# Designing a minibinder for late embryogenesis abundant protein 3

The target is late embryogenesis abundant protein 3 from Pentapetalae, or possibly one domain of it.

Target sequence: MSNQIQESKLSQVSDASTGSMKMKSPGSDPITIGEALEITALTAGNKPVEHSDAAAIRAAEIRASGFTHIAGLAAAAQIAAEQNGQTNDVEDKTKLGDLLMDASCMLEGDKAVTMEDAEGVSGAEVENNPDRITYPGGVSASMSSAAKLNQDPQSIPIVNE

Starting binder: NSYYFYMSYDEVMELIKKISESKENIEKMKEKLKDPKISEKAKILLEERLEYFEKELEELEKQ

Computed backbone of the complex, before any changes:
Amino acid sequence: MSNQIQESKLSQVSDASTGSMKMKSPGSDPITIGEALEITALTAGNKPVEHSDAAAIRAAEIRASGFTHIAGLAAAAQIAAEQNGQTNDVEDKTKLGDLLMDASCMLEGDKAVTMEDAEGVSGAEVENNPDRITYPGGVSASMSSAAKLNQDPQSIPIVNE
Amino acid sequence: NSYYFYMSYDEVMELIKKISESKENIEKMKEKLKDPKISEKAKILLEERLEYFEKELEELEKQ
């Protein structure tokens, strides 16, 4: 009961004026699409970019900002997927980590991950995979985990390999 | 028929590379956890993923 007052006080302890600095993450803020993509860079960073990843990233960028652009993440992922298809040596392939490490900075807009966002991204990943599966720890997996945490703070998605 | 459980030179080199990459990724995850901008829920998710990958690295190093 009184713990809410202390959390409220901590939320107001910003070096700048309150409210106008809400771009900063004040504690229990939900996971954003940019953050989910950055987590993907850490959990699947060595995965060579494939067309399924590019489709998932495109869906995520559109969900985050409402559009894509030629210098954005979706465009870079599409180019990487195409070049990787022409590259035989795995060492020479562009990896998800190369593209997604700074995803929050590369998105023109961002928002909290919703279940609808995660479902759209999962659909794009599945529909563009010849095996019609998702990659564990990949784009849609990270989006789905983020959406569940945002929706129900007591529920943590199980990452099964 | 357990005498078919050899690791070739290429398989050993791939394992060494996989271990090195896993260590680098774990360090990047630890660095991300120190980011003052990381949201609380993102921190929770990343900590769960970090624990999973630390255990996976431990298993890889036993091979």

All structures described here, and all gains, losses and neutral effects, are computed rather than measured.

## The two binder helices

The first variant mutates binder Met29 to Leu and Ile44 to Arg, and ranks far lower than the starting design, which serves as the reference. Met29, in helix 1, rests against target Leu42 and Thr43, while Ile44, in helix 2, only grazes target Ile156. The variant has no reliable modelled placement, so neither mutation can be singled out.

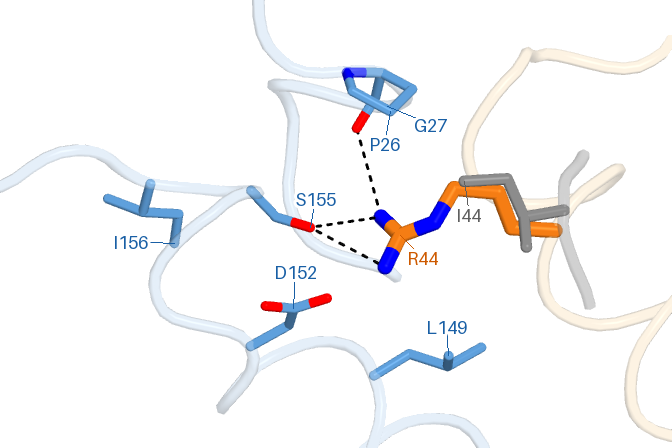
Ile44 to Arg near target Leu149 and Ile156, with the old side chain gray, the new one orange and target residues blue. These views use one predicted model apiece and draw its polar contacts as dashes; the text goes by what most predictions agree on, which may be fewer bonds.

With Leu45 to Ile and Tyr52 to Ile, the modelled interface deteriorates sharply. Leu45 sits in a largely hydrophobic patch formed by target Ile31, Ile39, Ser145 and Leu149, whereas Tyr52 has no lasting contact. No dependable complex emerges to show why these changes are costly.

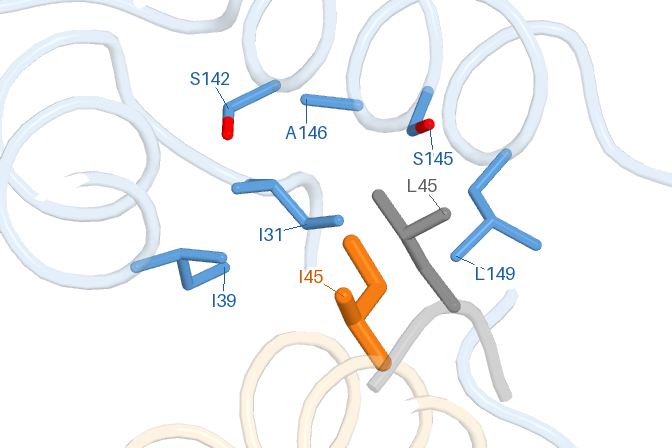
Leu45 to Ile among target Ile31, Ile39, Ser145 and Leu149.

Combining Glu21 to Lys, Lys28 to Leu and Phe53 to Trp is computed to be highly unfavorable. In the reference, Glu21 meets target Asn46, Lys28 brushes target Leu42, and Phe53 lies against target Thr43. Charge and bulk change together, and the variant's position is too uncertain to separate their effects.

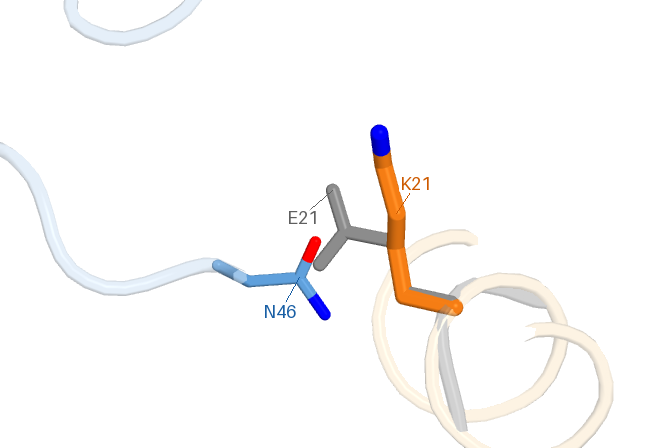
Glu21 to Lys beside target Asn46, overlaid on the reference pose.

The variant with Met29 to Val and Leu45 to Lys is predicted to bind much worse, with no clear docking position. Valine shortens the reach toward target Leu42 and Thr43, and lysine brings a charge to the hydrophobic patch. Either could contribute.

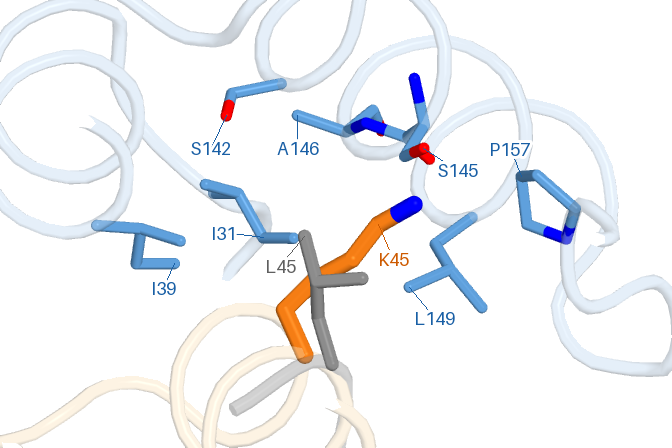
Leu45 to Lys among target Ile31, Ile39 and Leu149, overlaid on the reference pose.

For Lys32 to Arg with Arg49 to Leu, the predicted effect is strongly negative. Lys32 forms a salt bridge with target Glu38, and Arg49 hydrogen-bonds to target Ser145. Leucine cannot make that bond, but without a trustworthy model of the complex the cause stays open.

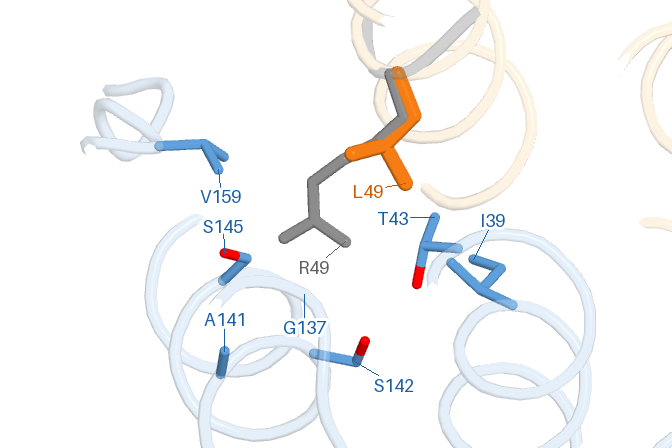
Arg49 to Leu near target Thr43 and Ser145, overlaid on the reference pose.

Lys17 to Glu, Leu45 to Glu and Arg49 to Tyr together rank lower. Position 17 loses its salt bridge to target Glu91, as expected when like charges meet. Tyr49 lies against target Ile39, Thr43 and Gly137 but lacks the bond to Ser145. Glu45 still occupies the hydrophobic patch, where shielding a carboxylate from water is probably costly.

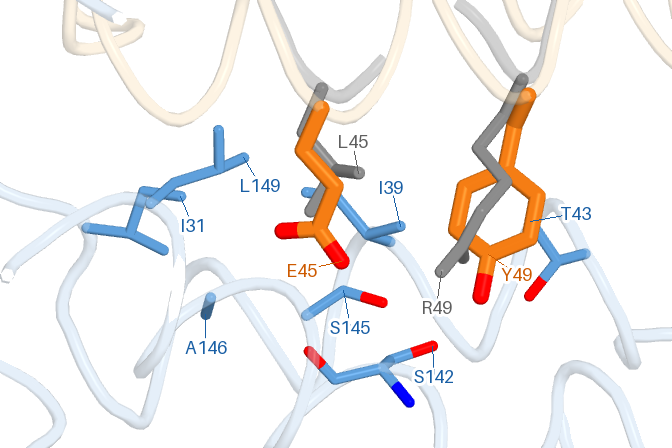
Leu45 to Glu and Arg49 to Tyr near target Ile31, Ile39, Thr43 and Ser145.

## The connecting loop and helix 2

Mutating Lys37 to Thr and Ile38 to His makes the modelled interface far worse. Both belong to the binder's loop and only skim target Glu35. Such marginal contacts do not explain why the variant finds no convincing placement.

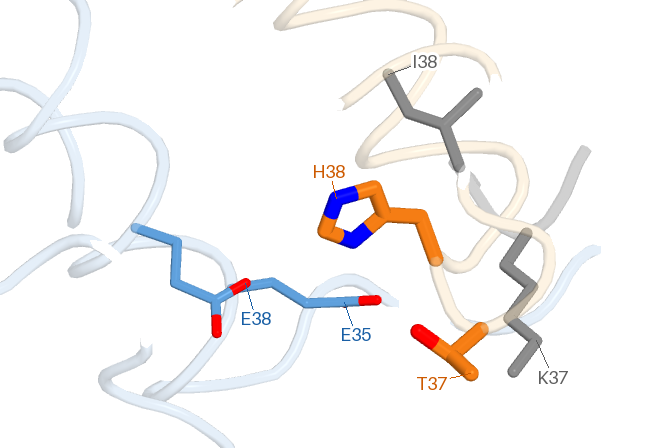
Lys37 to Thr and Ile38 to His near target Glu35 and Glu38.

A variant carrying Leu45 to Met, Leu46 to Phe and Tyr52 to Ala ranks far lower, and its docking is unresolved. Binder Leu46 normally leans on target Leu42, next to the patch holding Leu45. All the new side chains are nonpolar, so hydrophobicity alone appears insufficient, and shape may matter.

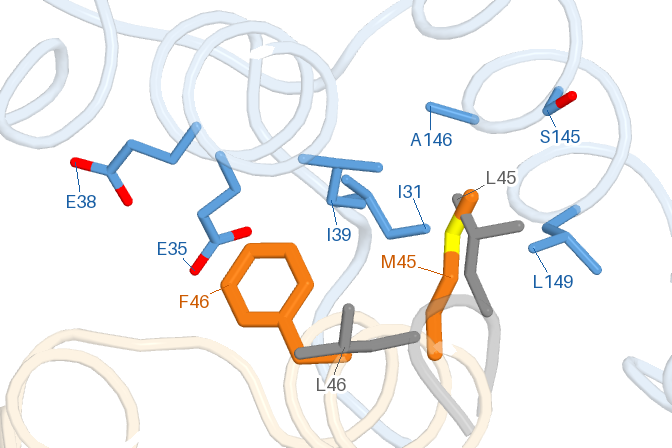
Leu45 to Met and Leu46 to Phe near target Ile31, Glu35, Ile39 and Leu149.

Glu21 to Asp with Arg49 to Asn is predicted to bind better, and this variant becomes the reference. The shorter side chains keep their respective contacts with target Asn46 and Thr43. Bonds to target Ser145, Glu35 and Glu38 disappear, but binder Ile44, Tyr52 and Phe53 now reach target Leu149, Pro136 and Gly137, respectively. Removing the long arginine may let helix 2 settle differently, although neither mutation is tested alone.

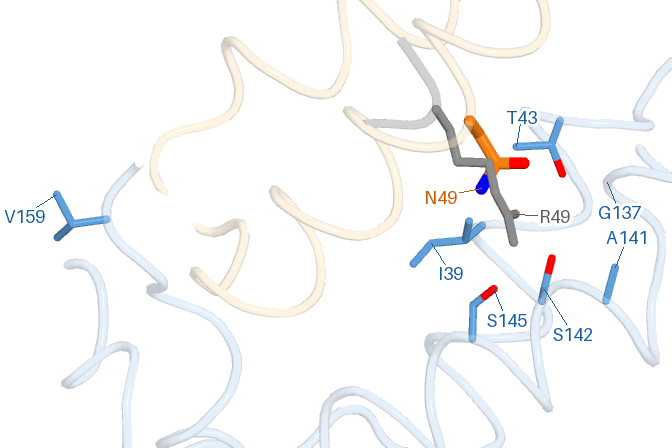
Arg49 to Asn near target Thr43, Gly137 and Ser145.

Adding Lys41 to Arg and Leu46 to Phe is computed to be very unfavorable, leaving no credible bound arrangement. Lys41 lies along target Ile31 and Leu149, and Leu46 against target Leu42. Phe46 has now appeared in two poor variants, which suggests crowding without proving it.

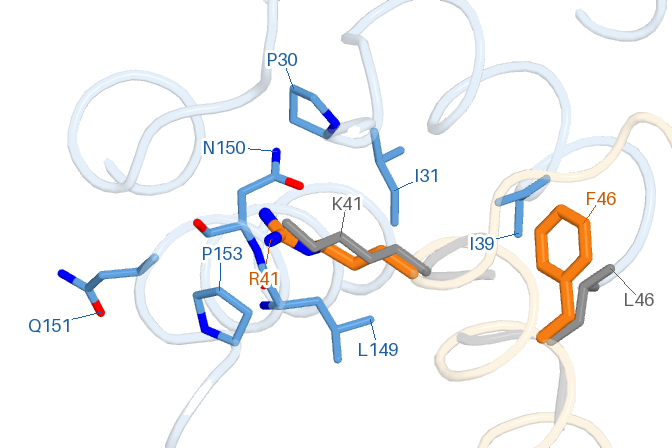
Lys41 to Arg and Leu46 to Phe near target Ile31, Ile39 and Leu149, overlaid on the reference pose.

The modelled interface deteriorates greatly with Asn49 to Thr, Tyr52 to Leu and Phe53 to Leu. These positions contact target Thr43, Pro136 and Gly137, respectively. Losing both aromatic rings may remove useful flat packing surfaces, but the variant cannot be placed well enough to tell.

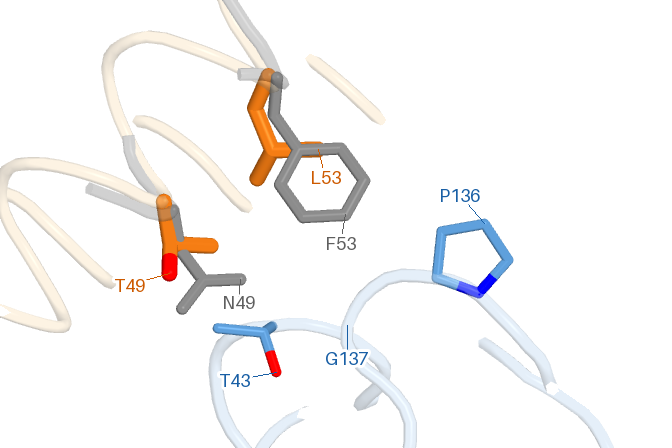
Asn49 to Thr and Phe53 to Leu near target Thr43, Pro136 and Gly137, overlaid on the reference pose.

## The target's Asn46 loop and hydrophobic patch

Glu24 to Gly paired with Asn25 to Tyr ranks far lower and yields no dependable complex. In the reference, Asn25 hydrogen-bonds to target Asn46, which Glu24 only just reaches. Glycine may loosen helix 1, and tyrosine may be too large here.

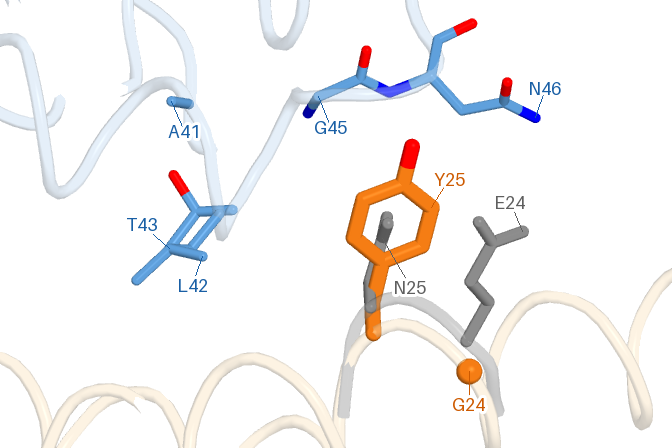
Glu24 to Gly and Asn25 to Tyr near target Leu42, Thr43 and Asn46.

The predicted effect of Asn25 to Gly with Ile38 to Lys is strongly negative, again with uncertain docking. Glycine removes the side chain that bonds to target Asn46. Ile38 has no persistent target contact, though its replacement could disturb the binder's loop.

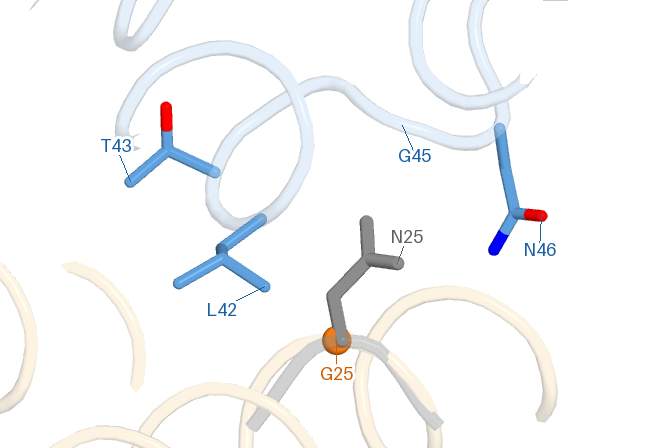
Asn25 to Gly beside target Leu42 and Asn46, overlaid on the reference pose.

With Asn25 to Ser and Leu45 to Ile, the modelled interface improves, and both mutations enter the reference. Ser25 trades the bond to target Asn46 for one to the backbone of target Leu42, and binder Lys41 gains a hydrogen bond to target Asn150. Ile45 touches the same residues as leucine did, including target Ala146. Its earlier poor showing therefore seems to reflect the accompanying Tyr52 mutation or the different background.

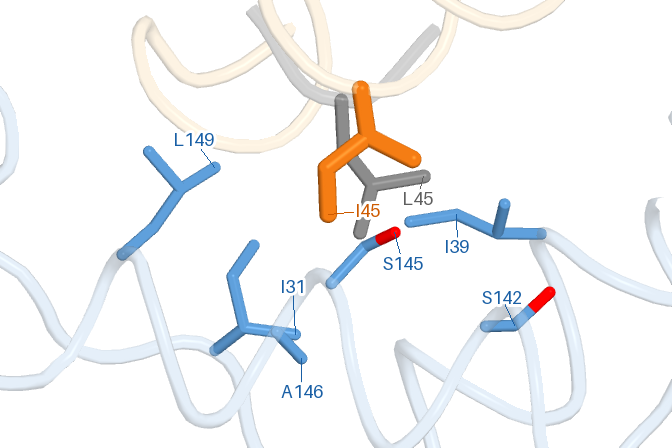
Leu45 to Ile among target Ile31, Ile39, Ala146 and Leu149.

Glu24 to Asp, Lys28 to Arg and Ala42 to Ile together rank higher and are carried forward. Asp24 now hydrogen-bonds to target Asn46, as does Asp21. Where lysine hardly reached target Leu42, Arg28 bonds to Asn46 and the backbone of Ala41 and Leu42. Its guanidinium group is well suited to the carbonyls exposed at the end of a target helix. Ile42 turns alanine's glancing contact into packing against target Ile31, Glu35 and Ile39. Any of these may contribute, and together they appear to outweigh the loss of Ser25's bond to target Leu42.

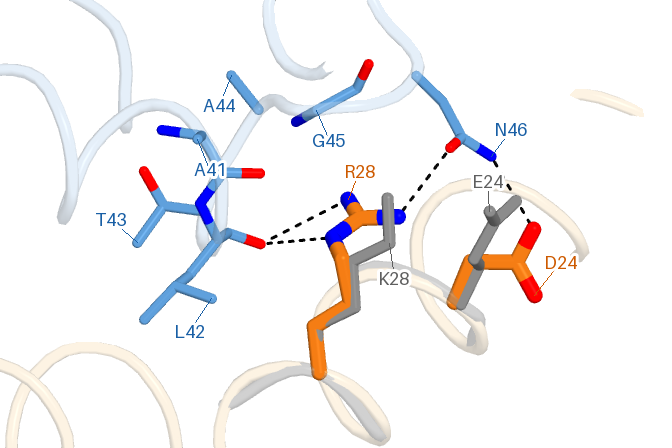
Glu24 to Asp and Lys28 to Arg near target Ala41, Leu42 and Asn46, with the old binder overlaid on the new pose.

## The edges and center of the interface

Asn49 to His with Phe53 to Thr ranks about level with the reference and is not kept. His49 preserves the contact with target Thr43, while Thr53 gives up the one with target Gly137. The ring at position 53 thus seems dispensable in this setting.

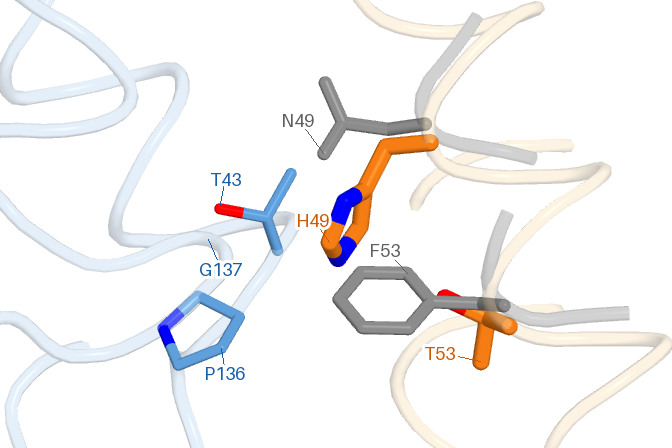
Asn49 to His and Phe53 to Thr near target Thr43, Pro136 and Gly137.

For Lys41 to Leu and Ile44 to Met, the predicted effect is neutral, so the reference stands. Leu41 retains target Ile31 and Leu149 and adds Ser28 and Pro153, while Met44 still meets Leu149. Lysine's hydrocarbon stem may already supply the packing that matters.

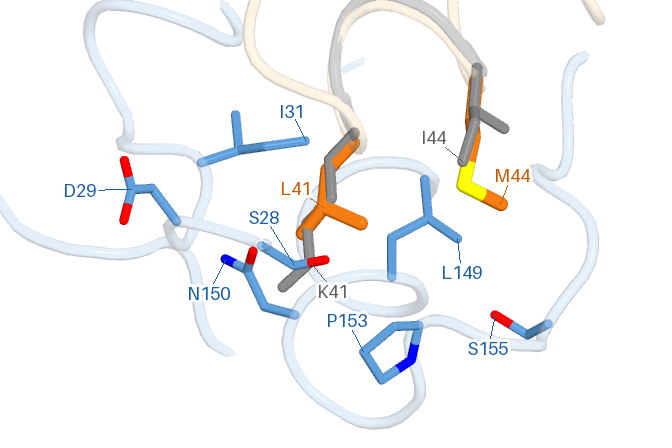
Lys41 to Leu and Ile44 to Met near target Ser28, Ile31, Leu149 and Pro153.

The variant with Asp24 to Leu, Asp35 to Glu and Glu40 to Asp is predicted to bind worse. Position 35 stays clear of the target, and Asp40 makes closer contact with target Gly27. Leu24 touches target Asn46 but cannot hydrogen-bond through its side chain. Asp21's bond to Asn46 and Arg28's bonds to the target backbone also vanish, suggesting that Asp24 helps organize this polar network.

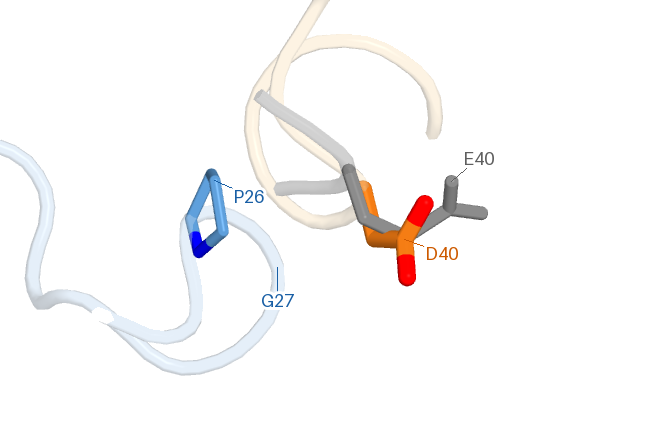
Glu40 to Asp beside target Pro26 and Gly27.

Asp21 to Ser with Ile45 to Met leaves the ranking essentially unchanged and is not adopted. Ser21 still touches target Asn46, without the hydrogen bond. Flexible Met45 covers the same patch as isoleucine and also reaches target Ser142. Both changes appear tolerated, though their effects could offset each other.

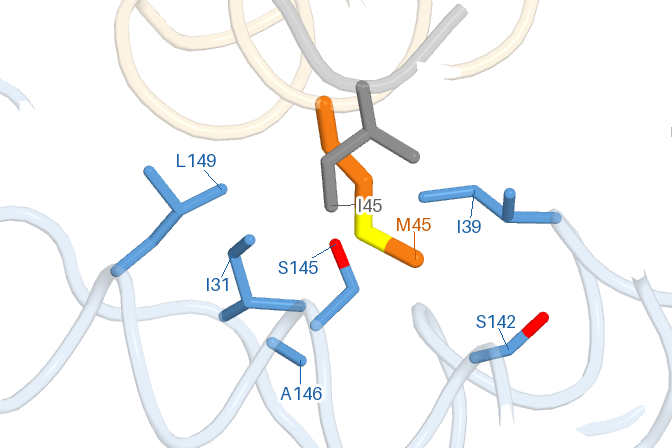
Ile45 to Met among target Ile31, Ile39, Ser142 and Leu149.

## What the target asks of a binder

The best design carries Asp21, Asp24, Ser25, Arg28, Ile42, Ile45 and Asn49. It ranks far higher than the start, and its interface is modelled with confidence.

Final binder: NSYYFYMSYDEVMELIKKISDSKDSIERMKEKLKDPKISEKIKIILEENLEYFEKELEELEKQ

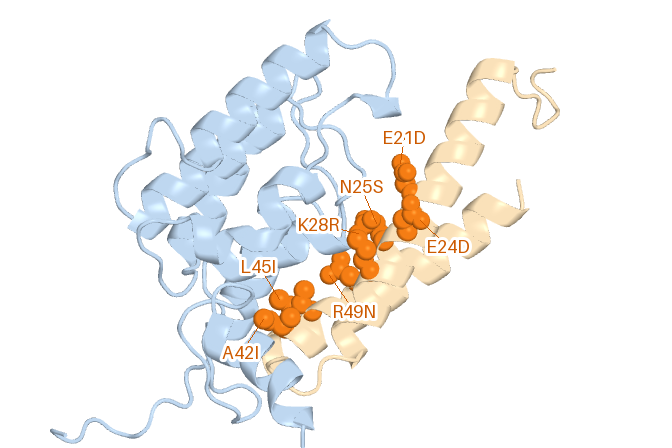
The final complex, with the target pale blue, the binder pale orange and the changed side chains as orange spheres.

The predictions favor a binder that serves two regions, although mutations made in groups leave individual contributions uncertain. The target's hydrophobic patch of Ile31, Ile39, Ala146 and Leu149 suits aliphatic side chains on helix 2: isoleucine at binder position 42, and isoleucine or methionine at 45. Binder positions 41 and 44 can flank it with varied hydrocarbon surfaces.

The target's stretch from Ala41 to Asn46 suits a polar network on helix 1, with Arg28 reaching the backbone, Asp24 bonding to Asn46, and short polar residues at 21 and 25. Between the regions, the favored designs keep binder Met29 and Leu46, with asparagine or histidine at 49 against target Thr43.

On the same computed evidence, it is prudent to avoid a charge at binder position 45, phenylalanine at 46, glycine at 24 or 25, and leucine at 24. Binder Ile38 and Tyr52 are also best retained, since every variant altering either ranks far lower despite their sparse contacts.